The binder in this study covers a mostly helical surface, edged by loops, on a LuxR C-terminal-related transcriptional regulator from Serratia. The binder is a nanobody, and its residues are numbered sequentially along the chain, not by an antibody scheme. All structures and outcomes here are computed, and none is measured.

Target sequence: MDRDHIKITERERDVLICLSFGMDLSNVASFLDIHRKTASYYKNSIMKRLGFRKTALLLEWLRTESARELIYYN

Starting nanobody: QVQLVESGGGLVQPGRSLRLSCAASGYTLSNSVVAWYRQAPGKQRELVASINSKGMTLYADSVKGRFTISRDNGKNTVYLQMNSLKPEDTAVYYCNVRLEGYWGQGTQVTVSS

Predicted complex (target, then binder):
């Protein structure tokens, strides 16, 4: 999957940043002052675009330099 | 009309401190998540610190222990206290209100011998 082509929204970026710091969805939602369903929606939306079928794969990818480039260069 | 105005930037020597302010008008910050981002020349912006409406904070690893974000709801202002500044902290610093998409114009911080 060529992830360098994928654009993310500011809301998706904020959710990904929180997840990269090890927060679960409840903590992400609490921190961002959004409903947990909204946090889940953004996570699932970006997982679909990045081609991850499991949250565990997303979390592992978030530890990579490719993820840092997408989050901070996009 | 909503305005976010950053101030407090400048040129300082390594090891010194600066305090940045983000003052809002036309919008009440007390119910919002406010973040400080920075952007160095030729790089994408990055999150530095964030504070939510309950006072929970989040810091980039590169600034933990040196920077402190805080909020003064009586002055409708969010601060970034930057201690032990390093040349790699050189950037334009922006404040941002989450979900609303409000951005300030930025304040330059330059750390140089």
């Amino acid at each position: 999957m060529d992830r360098d082509h994928i654009k993310i929204t500011e809301r998706e970026r904020d959710v990904l940043i929180c997840l990269s710091f090890g927060m679960d969805l409840s903590n992400v939602a609490s921190f961002l002052d959004i409903h947990r369903k909204t946090a889940s929606y953004y996570k699932n939306s970006i997982m679909k675009r990045l081609g991850f079928r499991k949250t565990a794969l997303l979390l592992e990818w978030l530890r990579t330099e490719s993820a840092r480039e997408l989050i901070y260069y996009n | 009309q909503v305005q976010l105005v950053e101030s407090g930037g400048g040129l300082v020597q390594p090891g010194r401190s600066l305090r940045l302010s983000c003052a809002a008008s036309g919008y009440t910050l007390s119910n919002s998540v406010v973040a400080w981002y920075r952007q160095a020349p030729g790089k994408q912006r990055e999150l530095v610190a964030s504070i939510n409406s309950k006072g929970m904070t989040l810091y980039a690893d590169s600034v933990k222990g040196r920077f402190t974000i805080s909020r003064d709801n009586g002055k409708n202002t969010v601060y970034l206290q930057m201690n032990s500044l390093k040349p790699e902290d050189t950037a334009v610093y922006y404040c941002n209100v989450r979900l609303e998409g409000y951005w300030g114009q930025g304040t330059q911080v330059t750390v140089s011998s």

Each candidate is built on the baseline, the best design so far, and compared with it. The first baseline is the starting nanobody, which cannot be placed reliably on the target, so its contacts are unknown.

The binder's S53 and L58 lie in CDR2 and have no assignable contacts. Would S53R+L58T be a step backward?

Prediction: Yes, binding is expected to worsen. With an added positive charge and a smaller, more polar residue at 58, the placement is still uncertain, so no contact explains the decline.

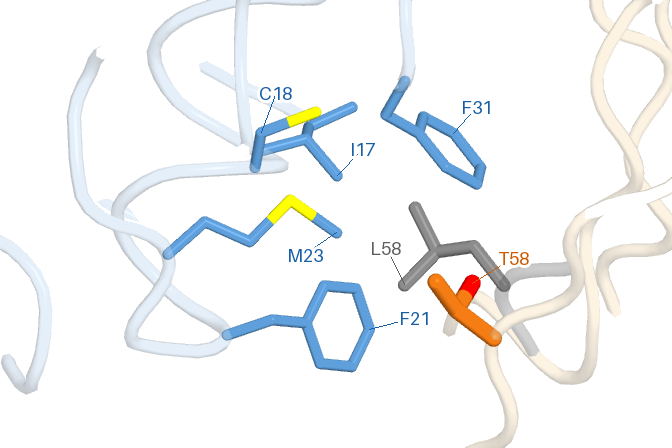
L58T near the target's I17, C18, F21, M23 and F31, with the old side chain in gray, the new one in orange and target residues in blue. Each close-up shows one of several predicted models, with close polar atoms joined by dashes; some don't hold up in repeat predictions, and the text doesn't count them.

The binder's R98 and L99, in CDR3, also lack known partners. Would R98D+L99Y hurt how it sticks to the target?

Prediction: Yes, it is predicted to hurt. The pair reverses a charge and adds an aromatic ring, but without a dependable pose neither can be singled out.

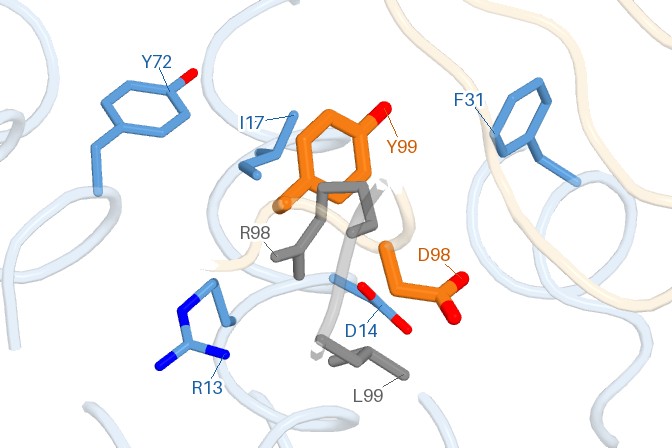
R98D+L99Y with the target's R13, D14, I17, F31 and Y72, the old binder laid onto the new pose.

Is S53Y+L58E, at the two unplaced CDR2 positions, neutral as far as binding goes?

Prediction: No, it is computed to be detrimental. A bulky ring at 53 and an acid at 58 leave the docking unresolved and the cause unknown.

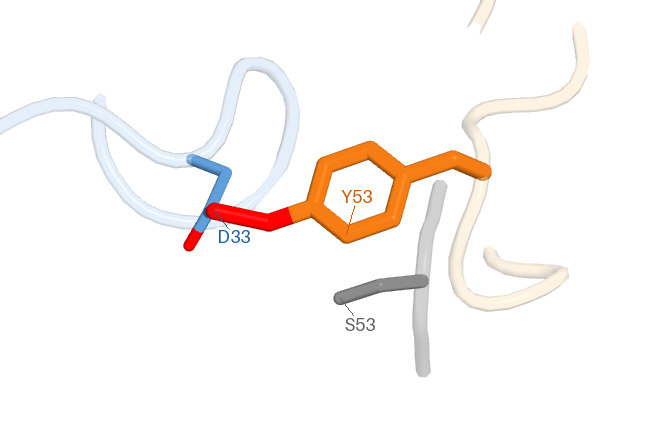
S53Y beside the target's D33.

Does binding get worse or better with S53E+L58A, at those same positions?

Prediction: Worse, most likely. Alanine removes most of the leucine's hydrophobic surface while glutamate adds a charge, but there is no trustworthy interface against which to judge either.

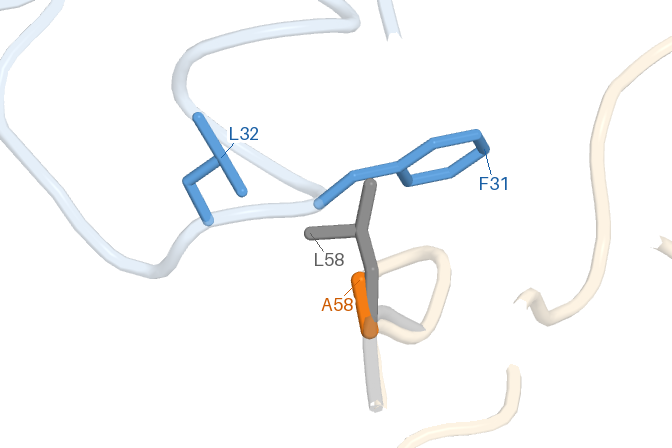
L58A near the target's F31 and L32, the old binder laid onto the new pose.

If you tried S53N+L58E, again with no contacts to go on, what would you anticipate?

Prediction: A decline in modelled binding, still without a settled pose. Every candidate so far that makes 58 smaller or more polar fares worse, which may mean it needs hydrophobic bulk, although 53 changes each time too.

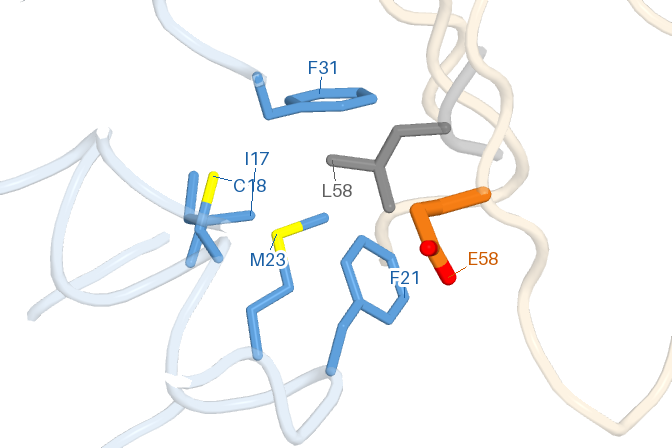
L58E with the target's I17, C18, F21, M23 and F31.

The binder's N52 and T57 are also in CDR2, their partners unknown. Does the N52H+T57F variant hold onto the target as well as the baseline?

Prediction: No, it is expected to hold on less well. Two larger, ring-bearing side chains bring no reliable placement.

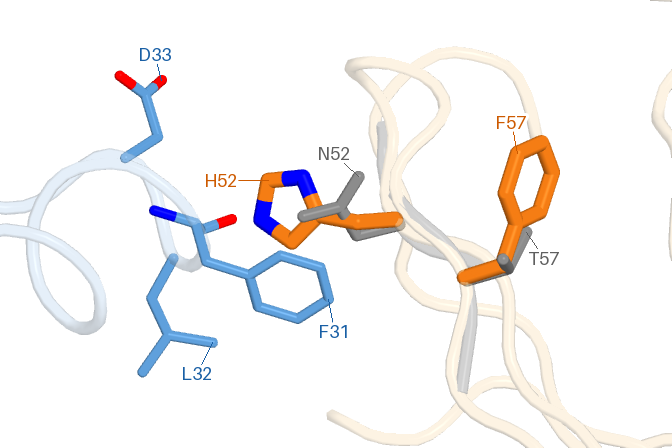
N52H+T57F near the target's F31, L32 and D33, the old binder laid onto the new pose.

Would N52H on its own, replacing that same unplaced asparagine, be a step backward?

Prediction: Yes, predicted binding worsens, and the pose stays uncertain. Histidine at 52 is therefore unfavorable even without T57F, though the structural reason is unclear.

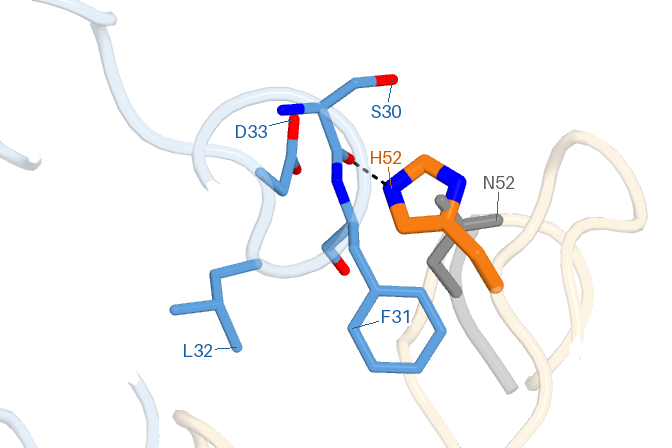
N52H with the target's S30, F31, L32 and D33.

Would R98H, replacing the CDR3 arginine whose contacts are unknown, hurt how the binder sticks?

Prediction: No, it should actually help a great deal. The nanobody now has a credible pose, with H98 resting against the target's D14 and hydrogen bonding to it. Arginine might seem the natural partner for an aspartate, but the target's R11 and L32 are also nearby, and a smaller, largely uncharged side chain may suit that mixed setting better. R98H becomes the baseline.

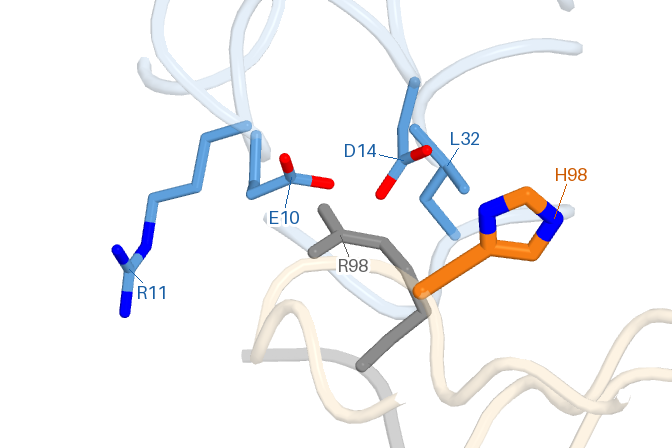
R98H with the target's E10, R11, D14 and L32.

In this baseline, the binder's L58 lies against the target's F21, M23 and F31. Is L58I neutral as far as binding goes?

Prediction: Yes, about neutral in the model. Isoleucine touches the same residues, suggesting that this hydrophobic patch accepts either shape. The mutation is not carried forward.

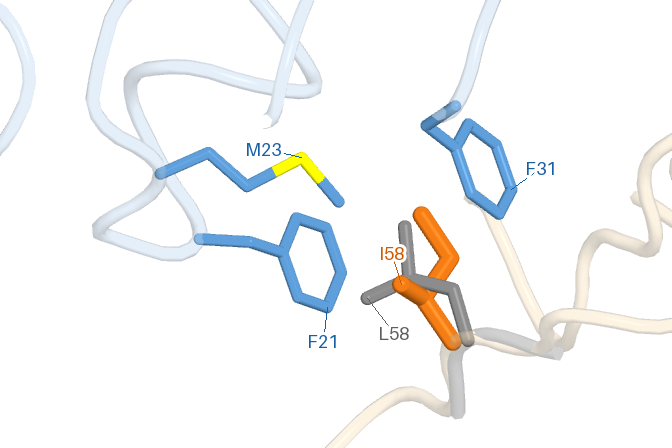
L58I against the target's F21, M23 and F31.

The binder's S50, in CDR2, sits against the target's F31. Does binding get worse or better with S50Q?

Prediction: Much worse, most likely. The pose is no longer reliable. Glutamine is considerably longer than serine, and there may be no room for it beside the F31 ring.

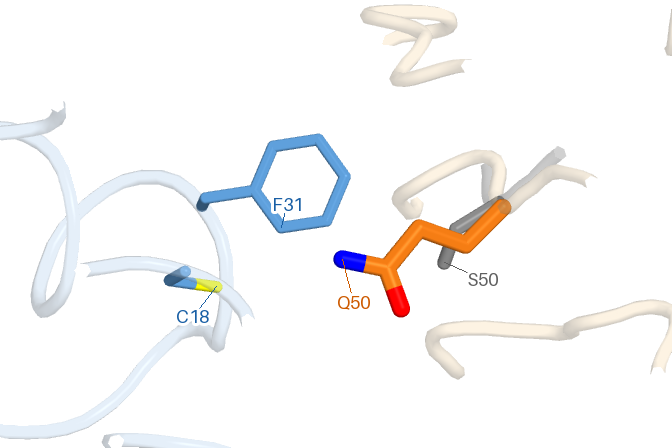
S50Q near the target's C18 and F31.

The binder's N52 touches the target's F31 and hydrogen bonds to its backbone, while H98 bonds to D14. What would you anticipate from N52T+H98P?

Prediction: A steep decline in computed binding, with no dependable pose. Threonine may be too short to reach the backbone, and proline cannot replace histidine's hydrogen bond and may distort CDR3. Either could be responsible.

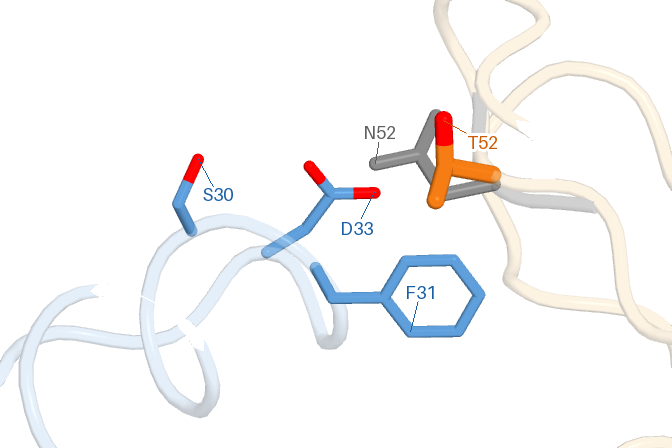
N52T with the target's S30, F31 and D33, the variant laid onto the earlier design's pose.

The binder's S50 meets the target's F31, and L58 covers F21, M23 and F31. Does the S50A+L58A variant hold on as well as the baseline?

Prediction: No, it is predicted to hold on far less well, and its placement becomes uncertain. Shortening L58 plausibly leaves the hydrophobic patch uncovered, but losing the serine hydroxyl could matter too.

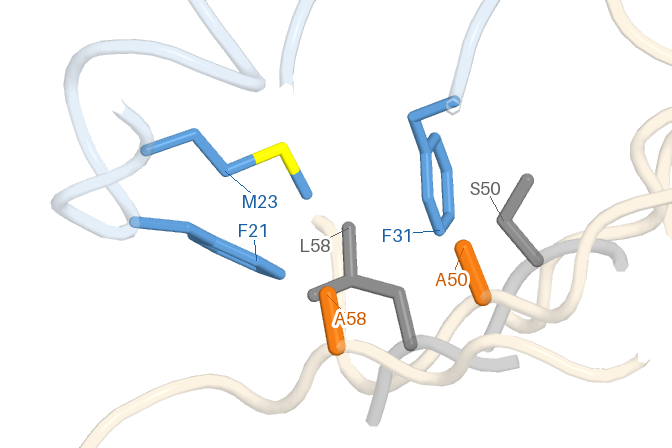
S50A+L58A with the target's F21, M23 and F31.

In CDR3, H98 bonds to the target's D14, and G101 only grazes E10. Would H98Y+G101N be a step backward?

Prediction: Yes, modelled binding worsens sharply. Y98 touches D14 and L32 without the hydrogen bond, while N101 lies against E10 and bonds to both E10 and R13. In the binder's framework, Q44 gains contact with the target's Y73, and Y37 loses I17. The extra bulk may shift how the nanobody sits, but the contacts do not clearly account for so large a drop. New hydrogen bonds alone do not make a better design.

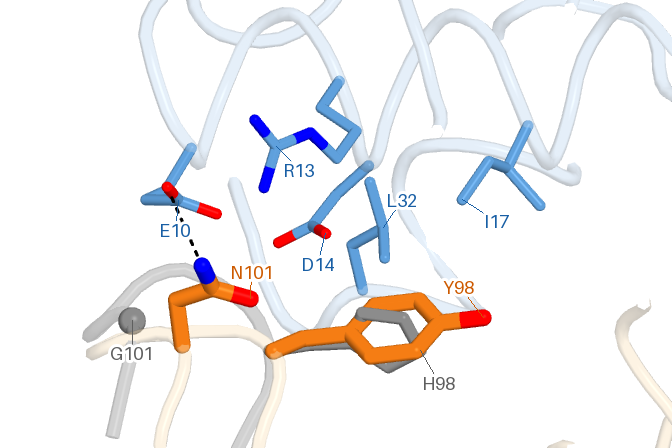
H98Y+G101N with the target's E10, R13, D14, I17 and L32.

Next to H98 and its bond to D14, the binder's L99 touches the target's R11, D14 and L32 and bonds to D14 through its own backbone. Would H98M+L99F hurt how the binder sticks?

Prediction: No, it is expected to help. M98 lies against D14 and L32, so a side-chain hydrogen bond from 98 is evidently dispensable. F99 bonds through its backbone to R11 and D14, and contacts R11, L32, I34, T38 and Y42. The binder's Q44 again reaches Y73. The ring probably fills a broader hollow than leucine does, with flexible methionine fitting alongside, though their contributions cannot be separated. Both mutations join the baseline.

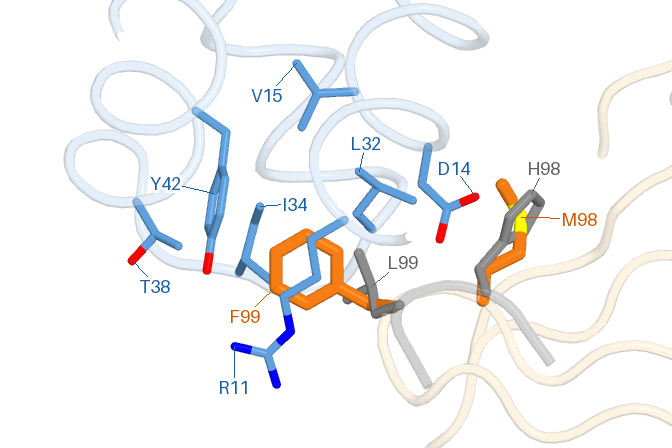
H98M+L99F with the target's R11, D14, V15, L32, I34, T38 and Y42.

The binder's V33, in CDR1, rests on the target's F31 and L32, and L58 has been lying against F21, M23 and F31. Is V33T+L58I neutral for binding?

Prediction: No, it is computed to be beneficial. T33 keeps both contacts and adds a hydrogen bond to the backbone of F31. I58 touches F21 and F31 but not M23, and the binder's W103 gains a hydrogen bond to the target's E10. Since L58I alone makes little difference on an earlier baseline, threonine is the likelier cause, offering valine's shape with a hydroxyl to satisfy the backbone. Both mutations are carried forward.

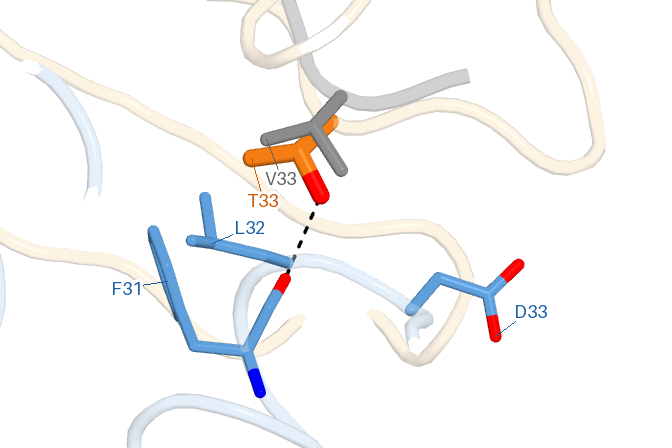
V33T with the target's F31, L32 and D33.

In CDR2, I51 only brushes the target's F31, and S53 scarcely meets its D33. Does binding get worse or better with I51F+S53H?

Prediction: Most likely neither. F51 remains marginal, while H53 settles against D33. The binder's M56 gains contact with the target's S30, but its T33 loses L32. These changes may offset one another or simply matter little, and the baseline stands.

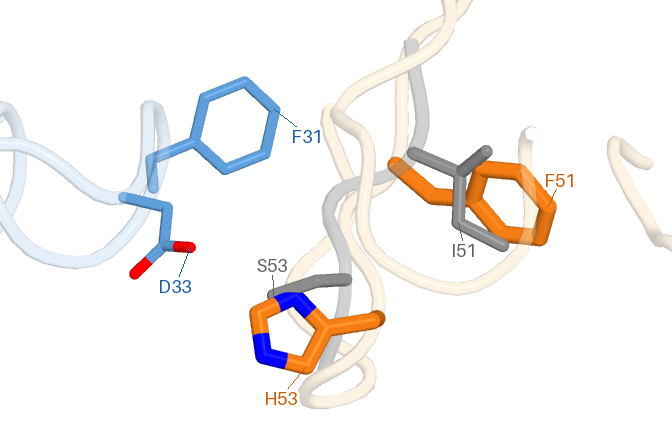
I51F+S53H with the target's F31 and D33.

The best design overall carries V33T+L58I+R98M+L99F. It is predicted to bind far better than the starting nanobody, and its interface is modelled with confidence.

Final sequence: QVQLVESGGGLVQPGRSLRLSCAASGYTLSNSTVAWYRQAPGKQRELVASINSKGMTIYADSVKGRFTISRDNGKNTVYLQMNSLKPEDTAVYYCNVMFEGYWGQGTQVTVSS

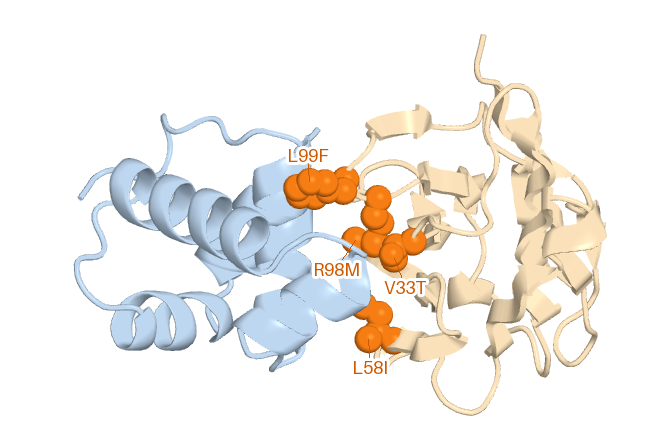
The whole final complex, with the target in pale blue, the binder in pale orange and the side chains that differ from the start as orange spheres.

So what does this target want from a binder? The predictions favor close coverage of two areas. Around the target's F31, they favor a hydrophobic leucine or isoleucine at binder position 58, a small serine at 50, and hydrogen bonds to the target's backbone from threonine at 33 and asparagine at 52. Around the target's R11 and D14, they favor methionine at 98 paired with phenylalanine at 99, which reaches I34, T38 and Y42. Histidine at 98 is also much preferred to the original arginine.

Other modelled contacts come from binder residues that are never mutated, so their preferences are untested. K54 forms a salt bridge with the target's D33, and M56 touches F31. In the framework, Y37 and L47 cover the target's I17, F21 and Y72, Q44 meets E69, and W103 bonds to E10, while R45 sits near the like-charged R13.

The predictions argue against glutamine at 50, histidine at 52 and arginine at 98. Small or polar residues at 58, aspartate, proline or tyrosine at 98, threonine at 52 and asparagine at 101 also appear in poorer candidates, but only alongside other mutations, so those warnings are less certain.